# Side-chain chemistry at a nanobody interface with a Filifactor DUF2922 protein

The site on this DUF2922 domain-containing protein from Filifactor posed a problem of mixed chemistry. Along one helix, acidic and polar side chains lay beside a leucine and a histidine, while a nearby strand and loop added nonpolar surface. A binder had to cover the hydrocarbon while accommodating groups that are costly to remove from water.

Target sequence: MTETLSLEFKKDNGKKFTMALPYAKKPVEQADVKTLVQHILTEGVFVFADGSKLVNLEKVVLVTKNEEEVEVSM

Starting nanobody (VHH) sequence: QVQLVESGGGLVQPGGSLRLSCVASGFTVSSYNMNWFRQAPGKEREFVAGVFVSLGITYYADSVKGRFTVSRDDAKNTVYLQMNSLKPEDTGVYYCKRYSRRPPLTLWGQGTQVTVSS

Predicted complex (target, then binder):
């Protein structure tokens, strides 16, 4: 089972950017996500080649992936 | 007093590897969000990698993701940056930072030089 915290940002050019953060520790508290997002926005964590910058957070998703192995007799 | 001291920089060929160390004094690294930044000549300091303790995650600038790994050794009170598949574009002075939303609590190391050149 894998859990990924997915953060979707809007850039100042109107396009979107999604940051995937694997292995997020549960429970995912709103306050912790808020602090992380504020850090990302204030510290210039991402610098894009076209000069665009992140301006706000659009969406936060915790993605859970389960894989179940199916045995196939050949 | 609190301080951060980086080491492990040097001259390396493209495709090579280096491991940087950031030794902390006066506080416990595992209790703080620790970051790595770098600065190339004539450019502004840019984010490289970080640890966000309360969420238990590490996160990376796109330019280094998959090549660099941040880790720590709590017994040595040290944060590491393992740099693999180094490129000339990775050249710069690498800084360790203790992140804080309150500026007086922000702490920077003095930096260690990394040069990637053939």
């Amino acid at each position: 089972m894998t859990e990924t915290l997915s953060l979707e940002f809007k850039k100042d050019n109107g396009k979107k950017f999604t940051m995937a953060l694997p292995y997020a520790k549960k429970p995912v508290e709103q306050a912790d996500v808020k602090t992380l997002v504020q850090h990302i926005l204030t510290e210039g964590v991402f610098v894009f080649a076209d000069g665009s910058k992140l301006v706000n957070l659009e969406k936060v998703v915790l993605v859970t992936k389960n894989e179940e192995e199916v045995e196939v007799s050949m | 007093q609190v301080q951060l001291v980086e080491s492990g920089g040097g001259l390396v060929q493209p495709g090579g590897s280096l491991r940087l160390s950031c030794v902390a004094s006066g506080f416990t690294v595992s209790s703080y969000n620790m970051n790595w930044f770098r600065q190339a000549p004539g450019k502004e300091r840019e984010f490289v990698a970080g640890v966000f303790v309360s969420l238990g995650i590490t996160y990376y600038a796109d330019s280094v993701k998959g090549r660099f790994t941040v880790s720590r050794d709590d017994a040595k009170n040290t944060v590491y940056l393992q740099m693999n598949s180094l490129k000339p574009e990775d050249t710069g002075v690498y800084y360790c930072k203790r992140y804080s939303r309150r500026p007086p609590l922000t702490l920077w190391g003095q930096g260690t030089q990394v040069t990637v050149s053939s």

All structures and effects on binding described here were computational predictions, and none was measured. Residues were numbered sequentially along each chain, without an antibody numbering scheme. Each trial mutated the parent sequence, meaning the best binder up to that point.

## CDR2 and CDR3 along the target helix

The first trial changed the binder by I57W+Y99F, and the predicted consequence was impaired binding. In the parent, Ile57 of CDR2 lay against target Leu21 and Ala24, and Tyr99 of CDR3 against target His39 and Glu43. The mutations added bulk at one site and removed a hydroxyl at the other. No reliable complex emerged, and their effects could not be separated.

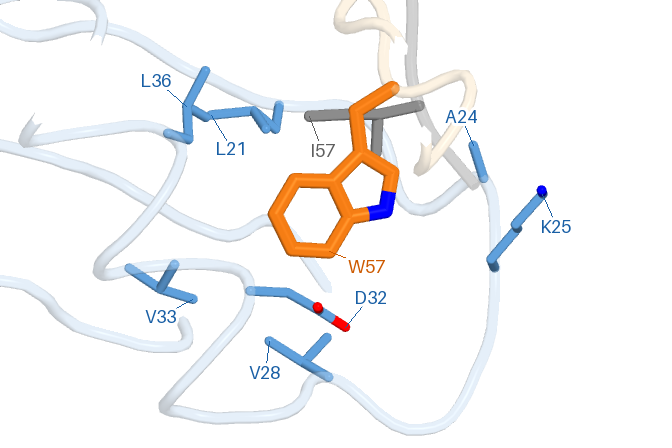
I57W near target Leu21, Ala24 and Leu36, with the old side chain in gray, the new one in orange and target residues in blue. Throughout, dashed lines are the polar contacts of just the one model drawn; the text counts only contacts that most of the models share.

The S54R variant was predicted to bind about as well as the parent sequence. Binder Ser54 had hydrogen-bonded to target Asp32, whereas arginine packed against it and formed a salt bridge. Binder Asn35 also gained a hydrogen bond to target His39, and binder Leu55 reached target Val28. The cost of desolvating and ordering arginine may have offset these gains, and the parent was kept.

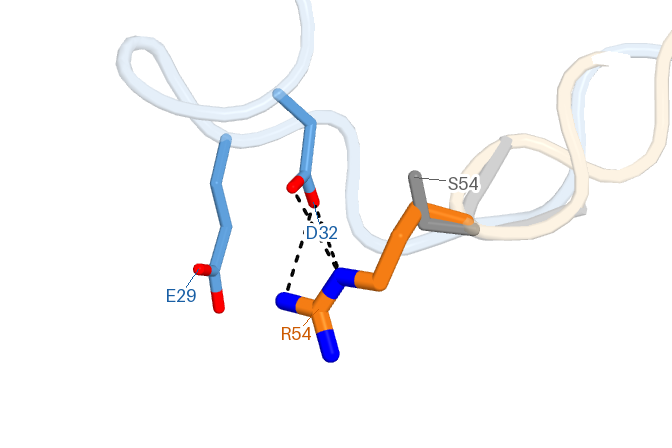
S54R beside target Glu29 and Asp32.

In the model, F52L+Y59D appeared to leave the binder worse at binding. Its Phe52 had covered target Asp32, Thr35 and Leu36, while its Tyr59 touched target Met19 and Leu36 and both packed against and hydrogen-bonded to His39. Removing both rings probably cost nonpolar coverage, although the variant's pose was too uncertain to confirm this.

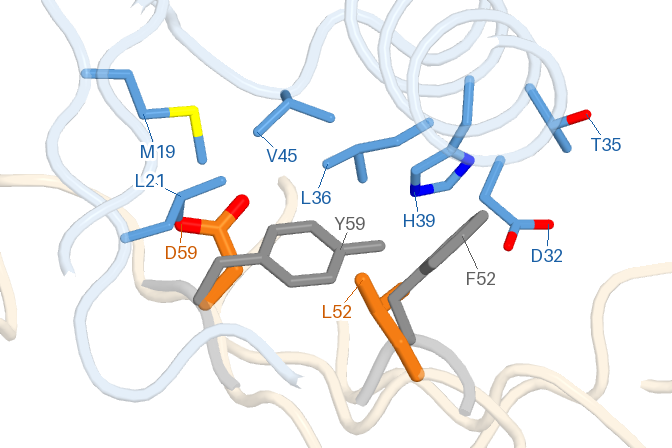
F52L+Y59D laid onto the parent's pose, near target Met19, Thr35, Leu36 and His39.

Bearing T106S, the binder was expected to bind with essentially unchanged strength. Neither threonine nor serine at this CDR3 position touched the target consistently, so the lost methyl group apparently mattered little.

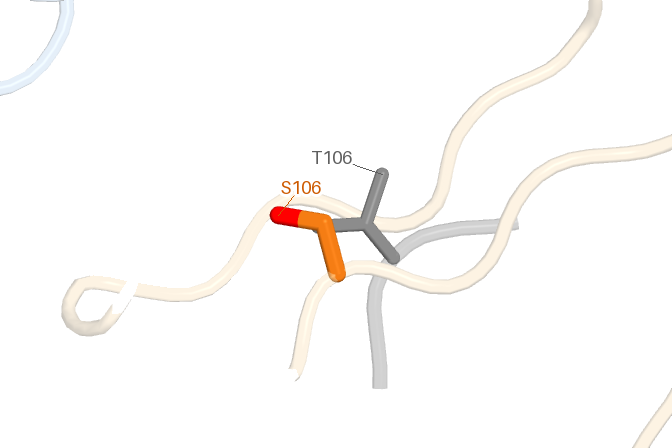
T106S, with no target residue close enough to be drawn.

The modelled interaction of L55I+Y99D lost strength against the parent sequence. Binder Leu55 had packed against target Asp32 and Leu36 and made a backbone hydrogen bond with Lys25. Isoleucine moved the branch closer to that backbone, while Asp99 put an acid where tyrosine had met target Glu43. Either could have contributed, and no dependable binding geometry was found.

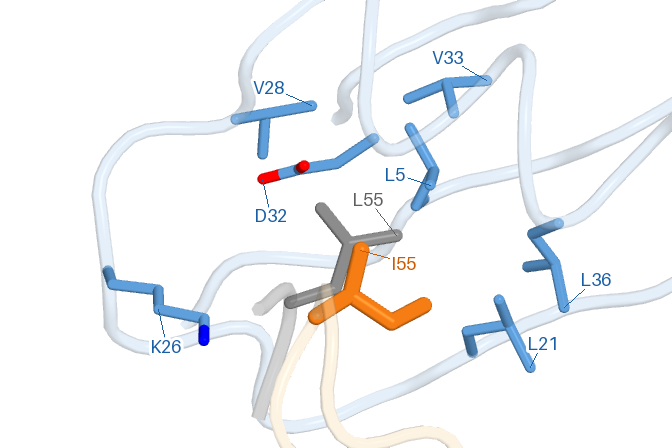
L55I among target Leu5, Val28, Asp32, Val33 and Leu36.

The next trial introduced Y59K, with impairment as the predicted result. A flexible, charged chain replaced the ring that had lain across target Met19, Leu36 and His39, and the complex became uncertain. Since this mutation stood alone, it suggested that the starting interface needed the tyrosine's coverage or disfavored a positive charge there.

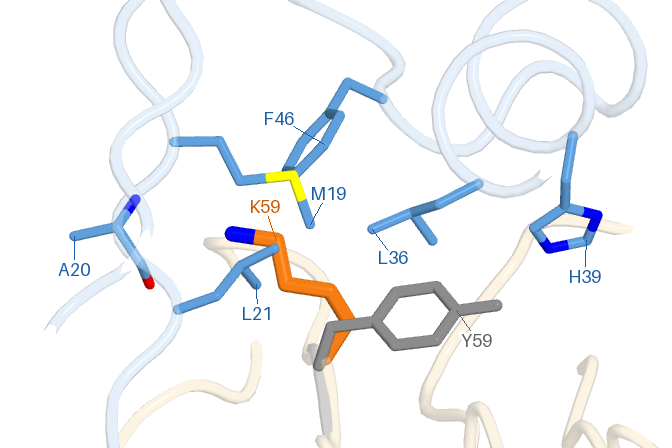
Y59K laid onto the parent's pose, near target Met19, Leu21, Leu36 and His39.

Relative to the parent sequence, F52L+V53M was computed to be a weaker binder. Binder Val53 had only grazed target Lys25, whereas Phe52 sat directly on the helix. Losing the ring was a plausible cause, but the variant had no settled pose and the longer methionine could not be excluded.

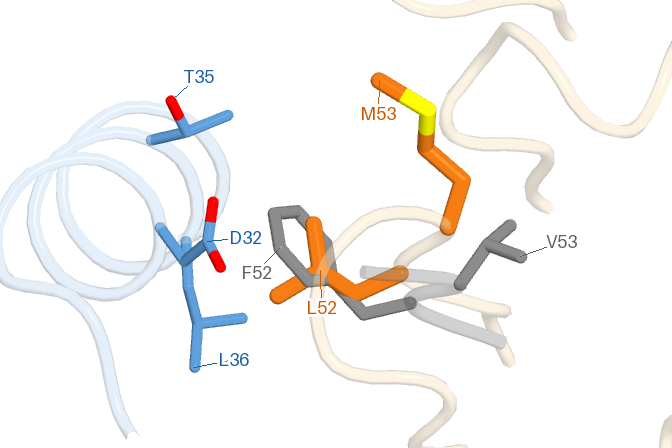
F52L+V53M beside target Asp32, Thr35 and Leu36.

## The two ends of the helix, at target Glu43 and Asp32

Y99P appeared in the model to leave the binder no better or worse at binding, and the parent was retained. Proline made no persistent contact in place of the tyrosine's packing on target His39 and Glu43. That packing therefore seemed dispensable in the starting design.

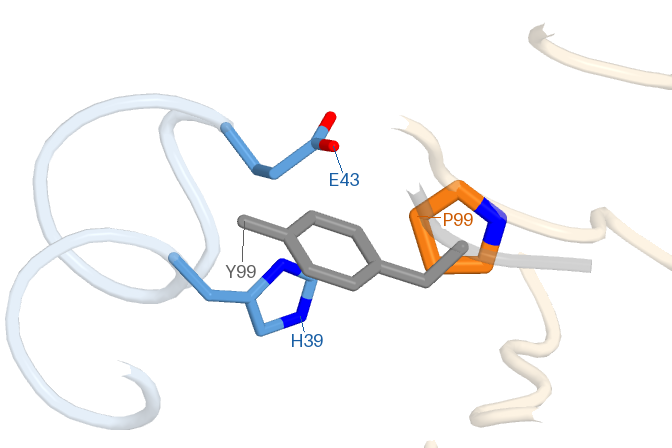
Y99P opposite target His39 and Glu43.

With Y99D alone, the binder was predicted to bind less strongly. No trustworthy pose was obtained, but the tolerance of proline argued against lost ring contacts as the sole cause. More probably, the carboxylate was repelled by target Glu43, which formed a salt bridge with binder Lys97 in the parent.

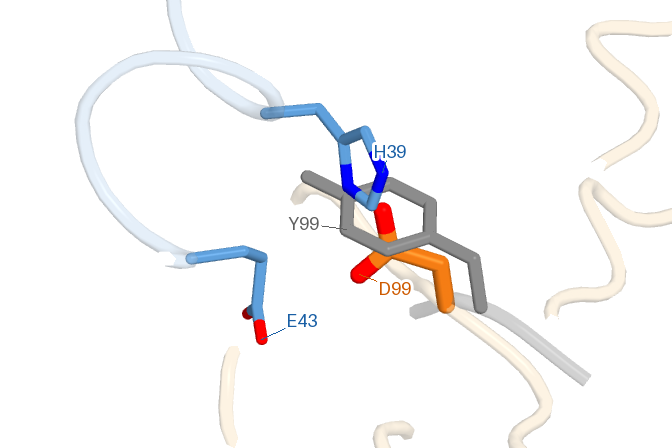
Y99D opposite target His39 and Glu43.

The computed interaction of L55K+Y99H fell below that of the parent sequence. Lysine brought a charge to where binder Leu55 had packed on target Asp32 and Leu36, and histidine offered a smaller, more polar ring to target His39 and Glu43. Burying the lysine may have been costly despite the nearby acid, although the unresolved complex implicated neither mutation individually.

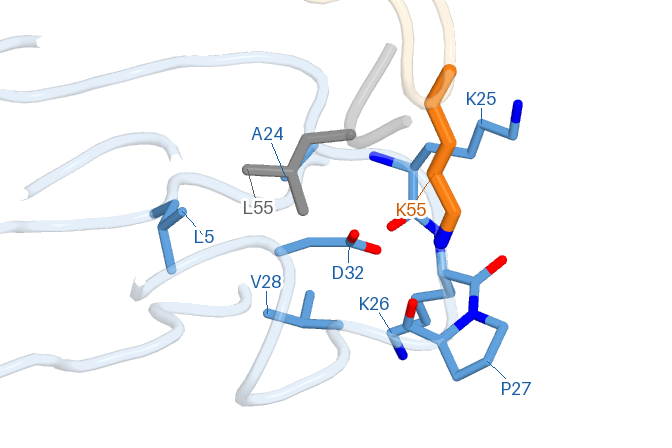
L55K laid onto the parent's pose, near target Leu5, Lys25, Val28 and Asp32.

The binder was then changed by S54M+G56P, and impairment was predicted. Methionine could not keep the serine's hydrogen bond to target Asp32. Binder Gly56 had only brushed target Tyr23 and Lys25, but proline there may have restricted the CDR2 turn. Without a credible pose, both explanations remained open.

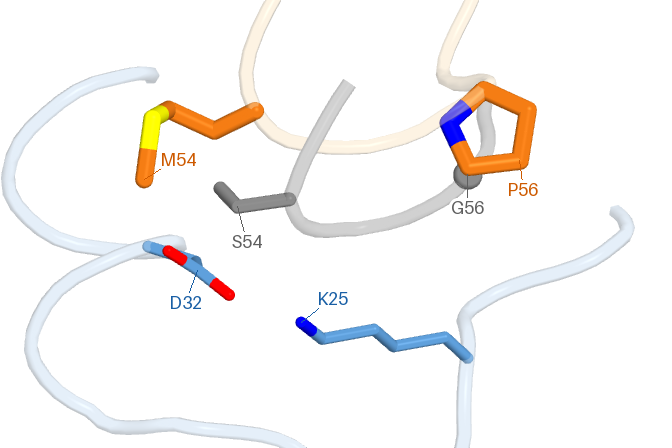
S54M+G56P near target Lys25 and Asp32.

F52V was predicted to be a weaker binder than the parent sequence, which thus remained the starting design. The variant could not be placed with confidence. Short, branched valine presumably failed to span target Asp32, Thr35 and Leu36 as the ring had, in keeping with both variants that carried leucine there.

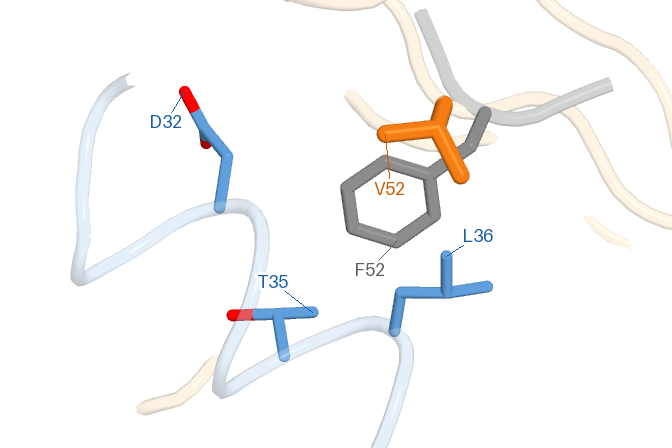
F52V facing target Asp32, Thr35 and Leu36.

## The face around target His39 and its margins

In the model, N33L+S54P left the binder far better at binding, and it became the parent sequence. In CDR1, Asn33 had made no stable contact, whereas leucine packed against target Thr35, Leu36 and His39. Binder Pro54 rested on target Asp32 in place of the serine's hydrogen bond.

Elsewhere, binder Asn35 gained a hydrogen bond to target His39 and binder Tyr99 reached target Thr35 and Gln38, although binder Phe52 lost touch with target Leu36. Leucine plausibly filled a gap and proline may have stiffened CDR2, but neither was tested alone.

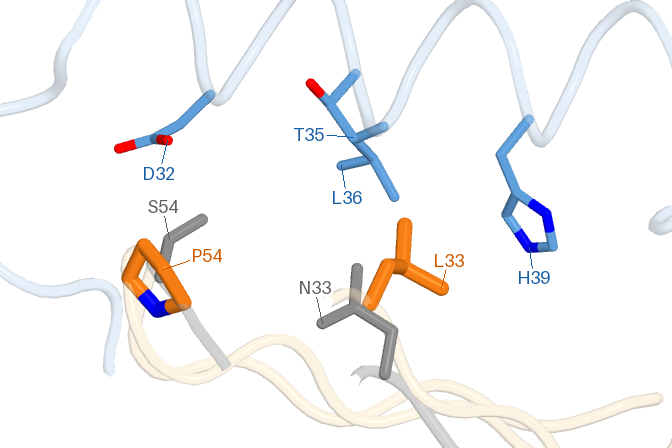
N33L+S54P against target Asp32, Thr35, Leu36 and His39.

Carrying T58I+T106Y, the binder was expected to bind less strongly than its new parent. Its Thr58 had grazed target Leu21, and isoleucine made no lasting contact. Its Tyr106 packed against and hydrogen-bonded to target Glu43, which threonine had scarcely reached. These contacts did not explain the decline.

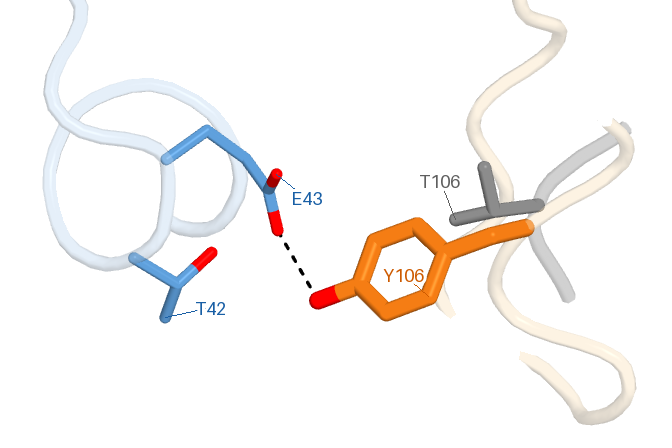
T106Y near target Thr42 and Glu43.

The predicted interaction of I57W+Y59D gained strength over the parent sequence, and both mutations were carried forward. Trp57 kept the isoleucine's contacts with target Leu21 and Leu36 and extended to His39. Asp59 gave up the tyrosine's contacts with target Met19, Leu36, His39 and Val45, merely brushing Phe46. Binder Phe52 regained target Leu36, binder Asn35 packed on target His39, and the backbone hydrogen bond to target Lys25 passed from binder Leu55 to Pro54.

Each mutation had earlier belonged to a pair predicted to weaken binding. Together they may have been complementary, the indole taking over part of the surface that tyrosine vacated, although the changed parent could also have mattered.

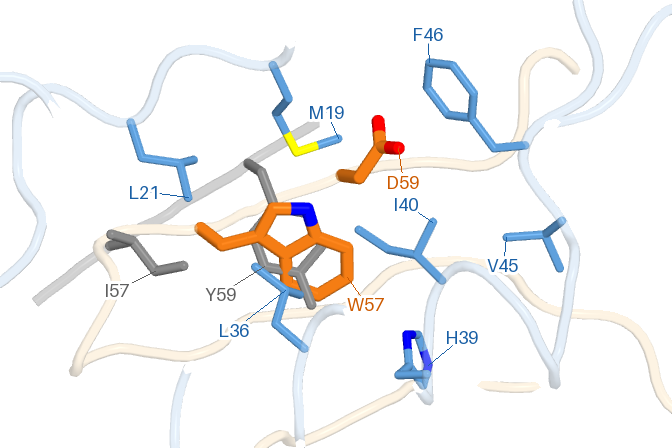
I57W+Y59D near target Met19, Leu21, Leu36, His39 and Phe46.

The following trial introduced G56D+R101S, and a large impairment was predicted. Binder Arg101 had lain along target Lys34, Thr35 and Gln38, hydrogen-bonding to Thr35 and, through backbone, to Gln38. Serine retained only packing and a hydrogen bond with Gln38. Binder Asp56 just reached target Pro22, where glycine had skimmed Leu21, Tyr23 and Ala24.

The binder also lost the hydrogen bonds from Pro54 to target Lys25 and from Tyr99 to target Gln38, and the packing of Asn35 on target His39. Reduced helix coverage and a disturbed CDR2 turn were both plausible causes.

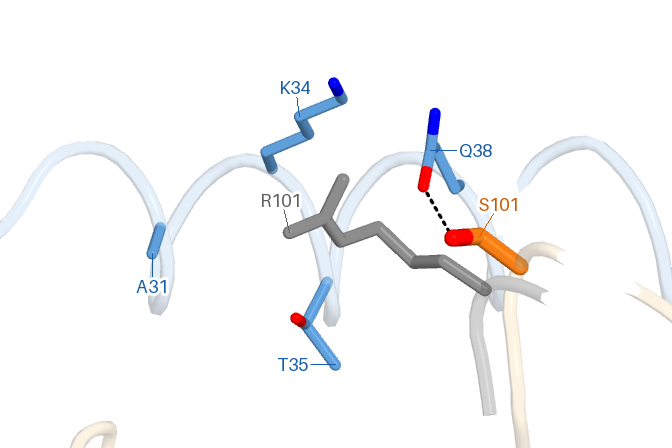
R101S beside target Lys34, Thr35 and Gln38.

N35L was computed to be a stronger binder than the parent sequence and replaced it. This CDR1 asparagine had both packed against and hydrogen-bonded to target His39. Leucine kept only the packing, and binder Leu33 lost contact with target Leu36. A similarly sized nonpolar group may have suited this enclosed position because it avoided the cost of desolvating an amide.

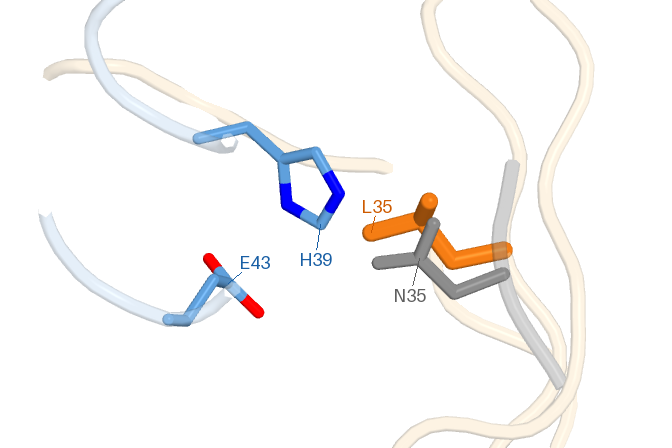
N35L near target His39 and Glu43.

G56D+Y99D appeared in the model to leave the binder worse at binding. Its Tyr99 had by then covered target Thr35, Gln38, His39 and Glu43, with a hydrogen bond to Gln38. Aspartate lost these contacts and sat close to the like charge of Glu43, supporting the repulsion inferred earlier. Binder Arg101 also lost its hydrogen bonds to target Thr35 and Gln38. New packing of binder Asp56 on target Tyr23 and binder Phe37 on target Glu43 apparently did not compensate, and G56D may itself have done harm.

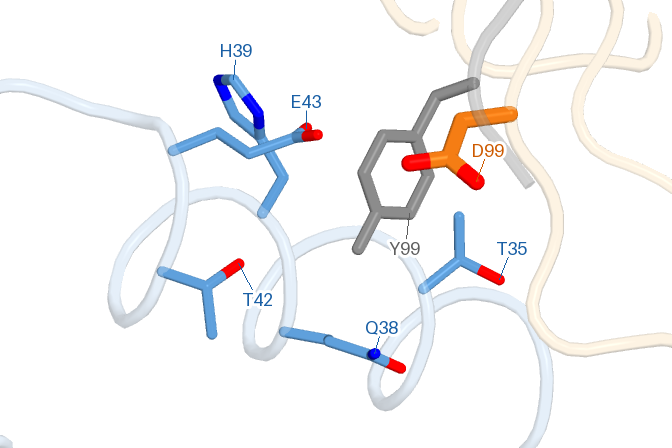
Y99D among target Thr35, Gln38, His39 and Glu43.

With L33Y, the binder was predicted to bind far less strongly. Its Leu33 had fitted against target Thr35 and His39, and the tyrosine variant yielded no convincing complex. The larger, rigid ring was probably too bulky for that space.

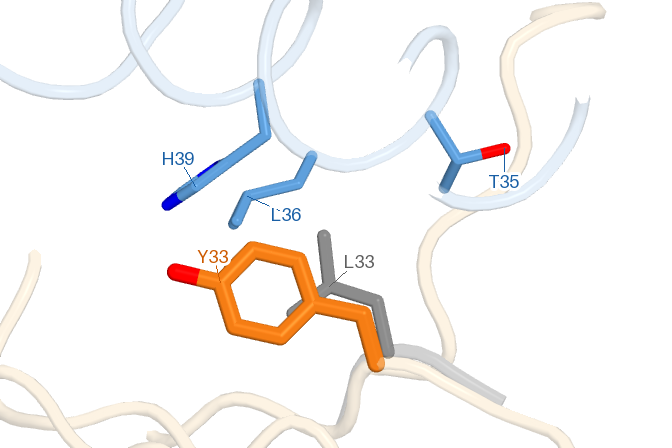
L33Y laid onto the parent's pose, near target Thr35, Leu36 and His39.

## What the target wanted from a binder

The best design carried N33L+N35L+S54P+I57W+Y59D. It had a confidently modelled interface and was predicted to bind far better than the starting nanobody.

Final sequence: QVQLVESGGGLVQPGGSLRLSCVASGFTVSSYLMLWFRQAPGKEREFVAGVFVPLGWTDYADSVKGRFTVSRDDAKNTVYLQMNSLKPEDTGVYYCKRYSRRPPLTLWGQGTQVTVSS

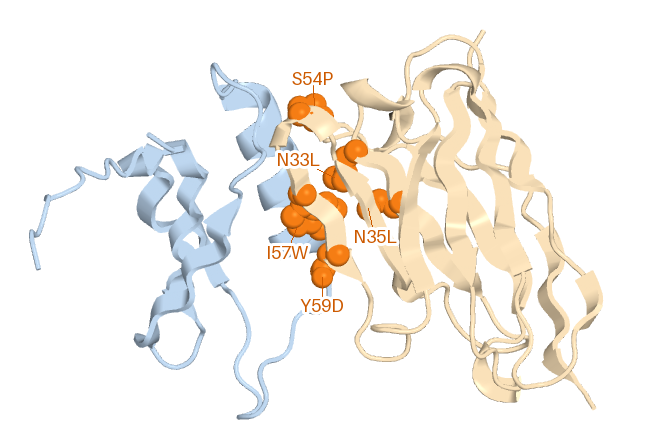
The whole final complex, with the target in pale blue, the binder in pale orange and side chains that differ from the start as orange spheres.

The predictions favored nonpolar coverage of target Thr35, Leu36 and His39. On the binder, this meant leucine at positions 33 and 35, a phenylalanine ring at 52, and tryptophan at 57 when accompanied by Asp59, with framework Phe47 also meeting target His39. Binder Pro54 and Leu55 covered target Asp32, and the proline's backbone bonded to target Lys25. Polar contacts came chiefly from CDR3, where Lys97 paired with target Glu43, Tyr99 bonded to target Gln38, and Arg101 extended along target Lys34, Thr35 and Gln38, although the individual worth of Lys97 and Arg101 was not isolated.

The predictions disfavored an acid at binder position 99, a small aliphatic residue at 52, tyrosine at 33 and, in the starting design, lysine at 59. Every variant altering Leu55 or Gly56 also fared worse, though always with a second mutation present. Added polar contacts to target Asp32 or Glu43 brought no predicted gain in the variants tried, whereas each improvement placed a nonpolar side chain against target His39.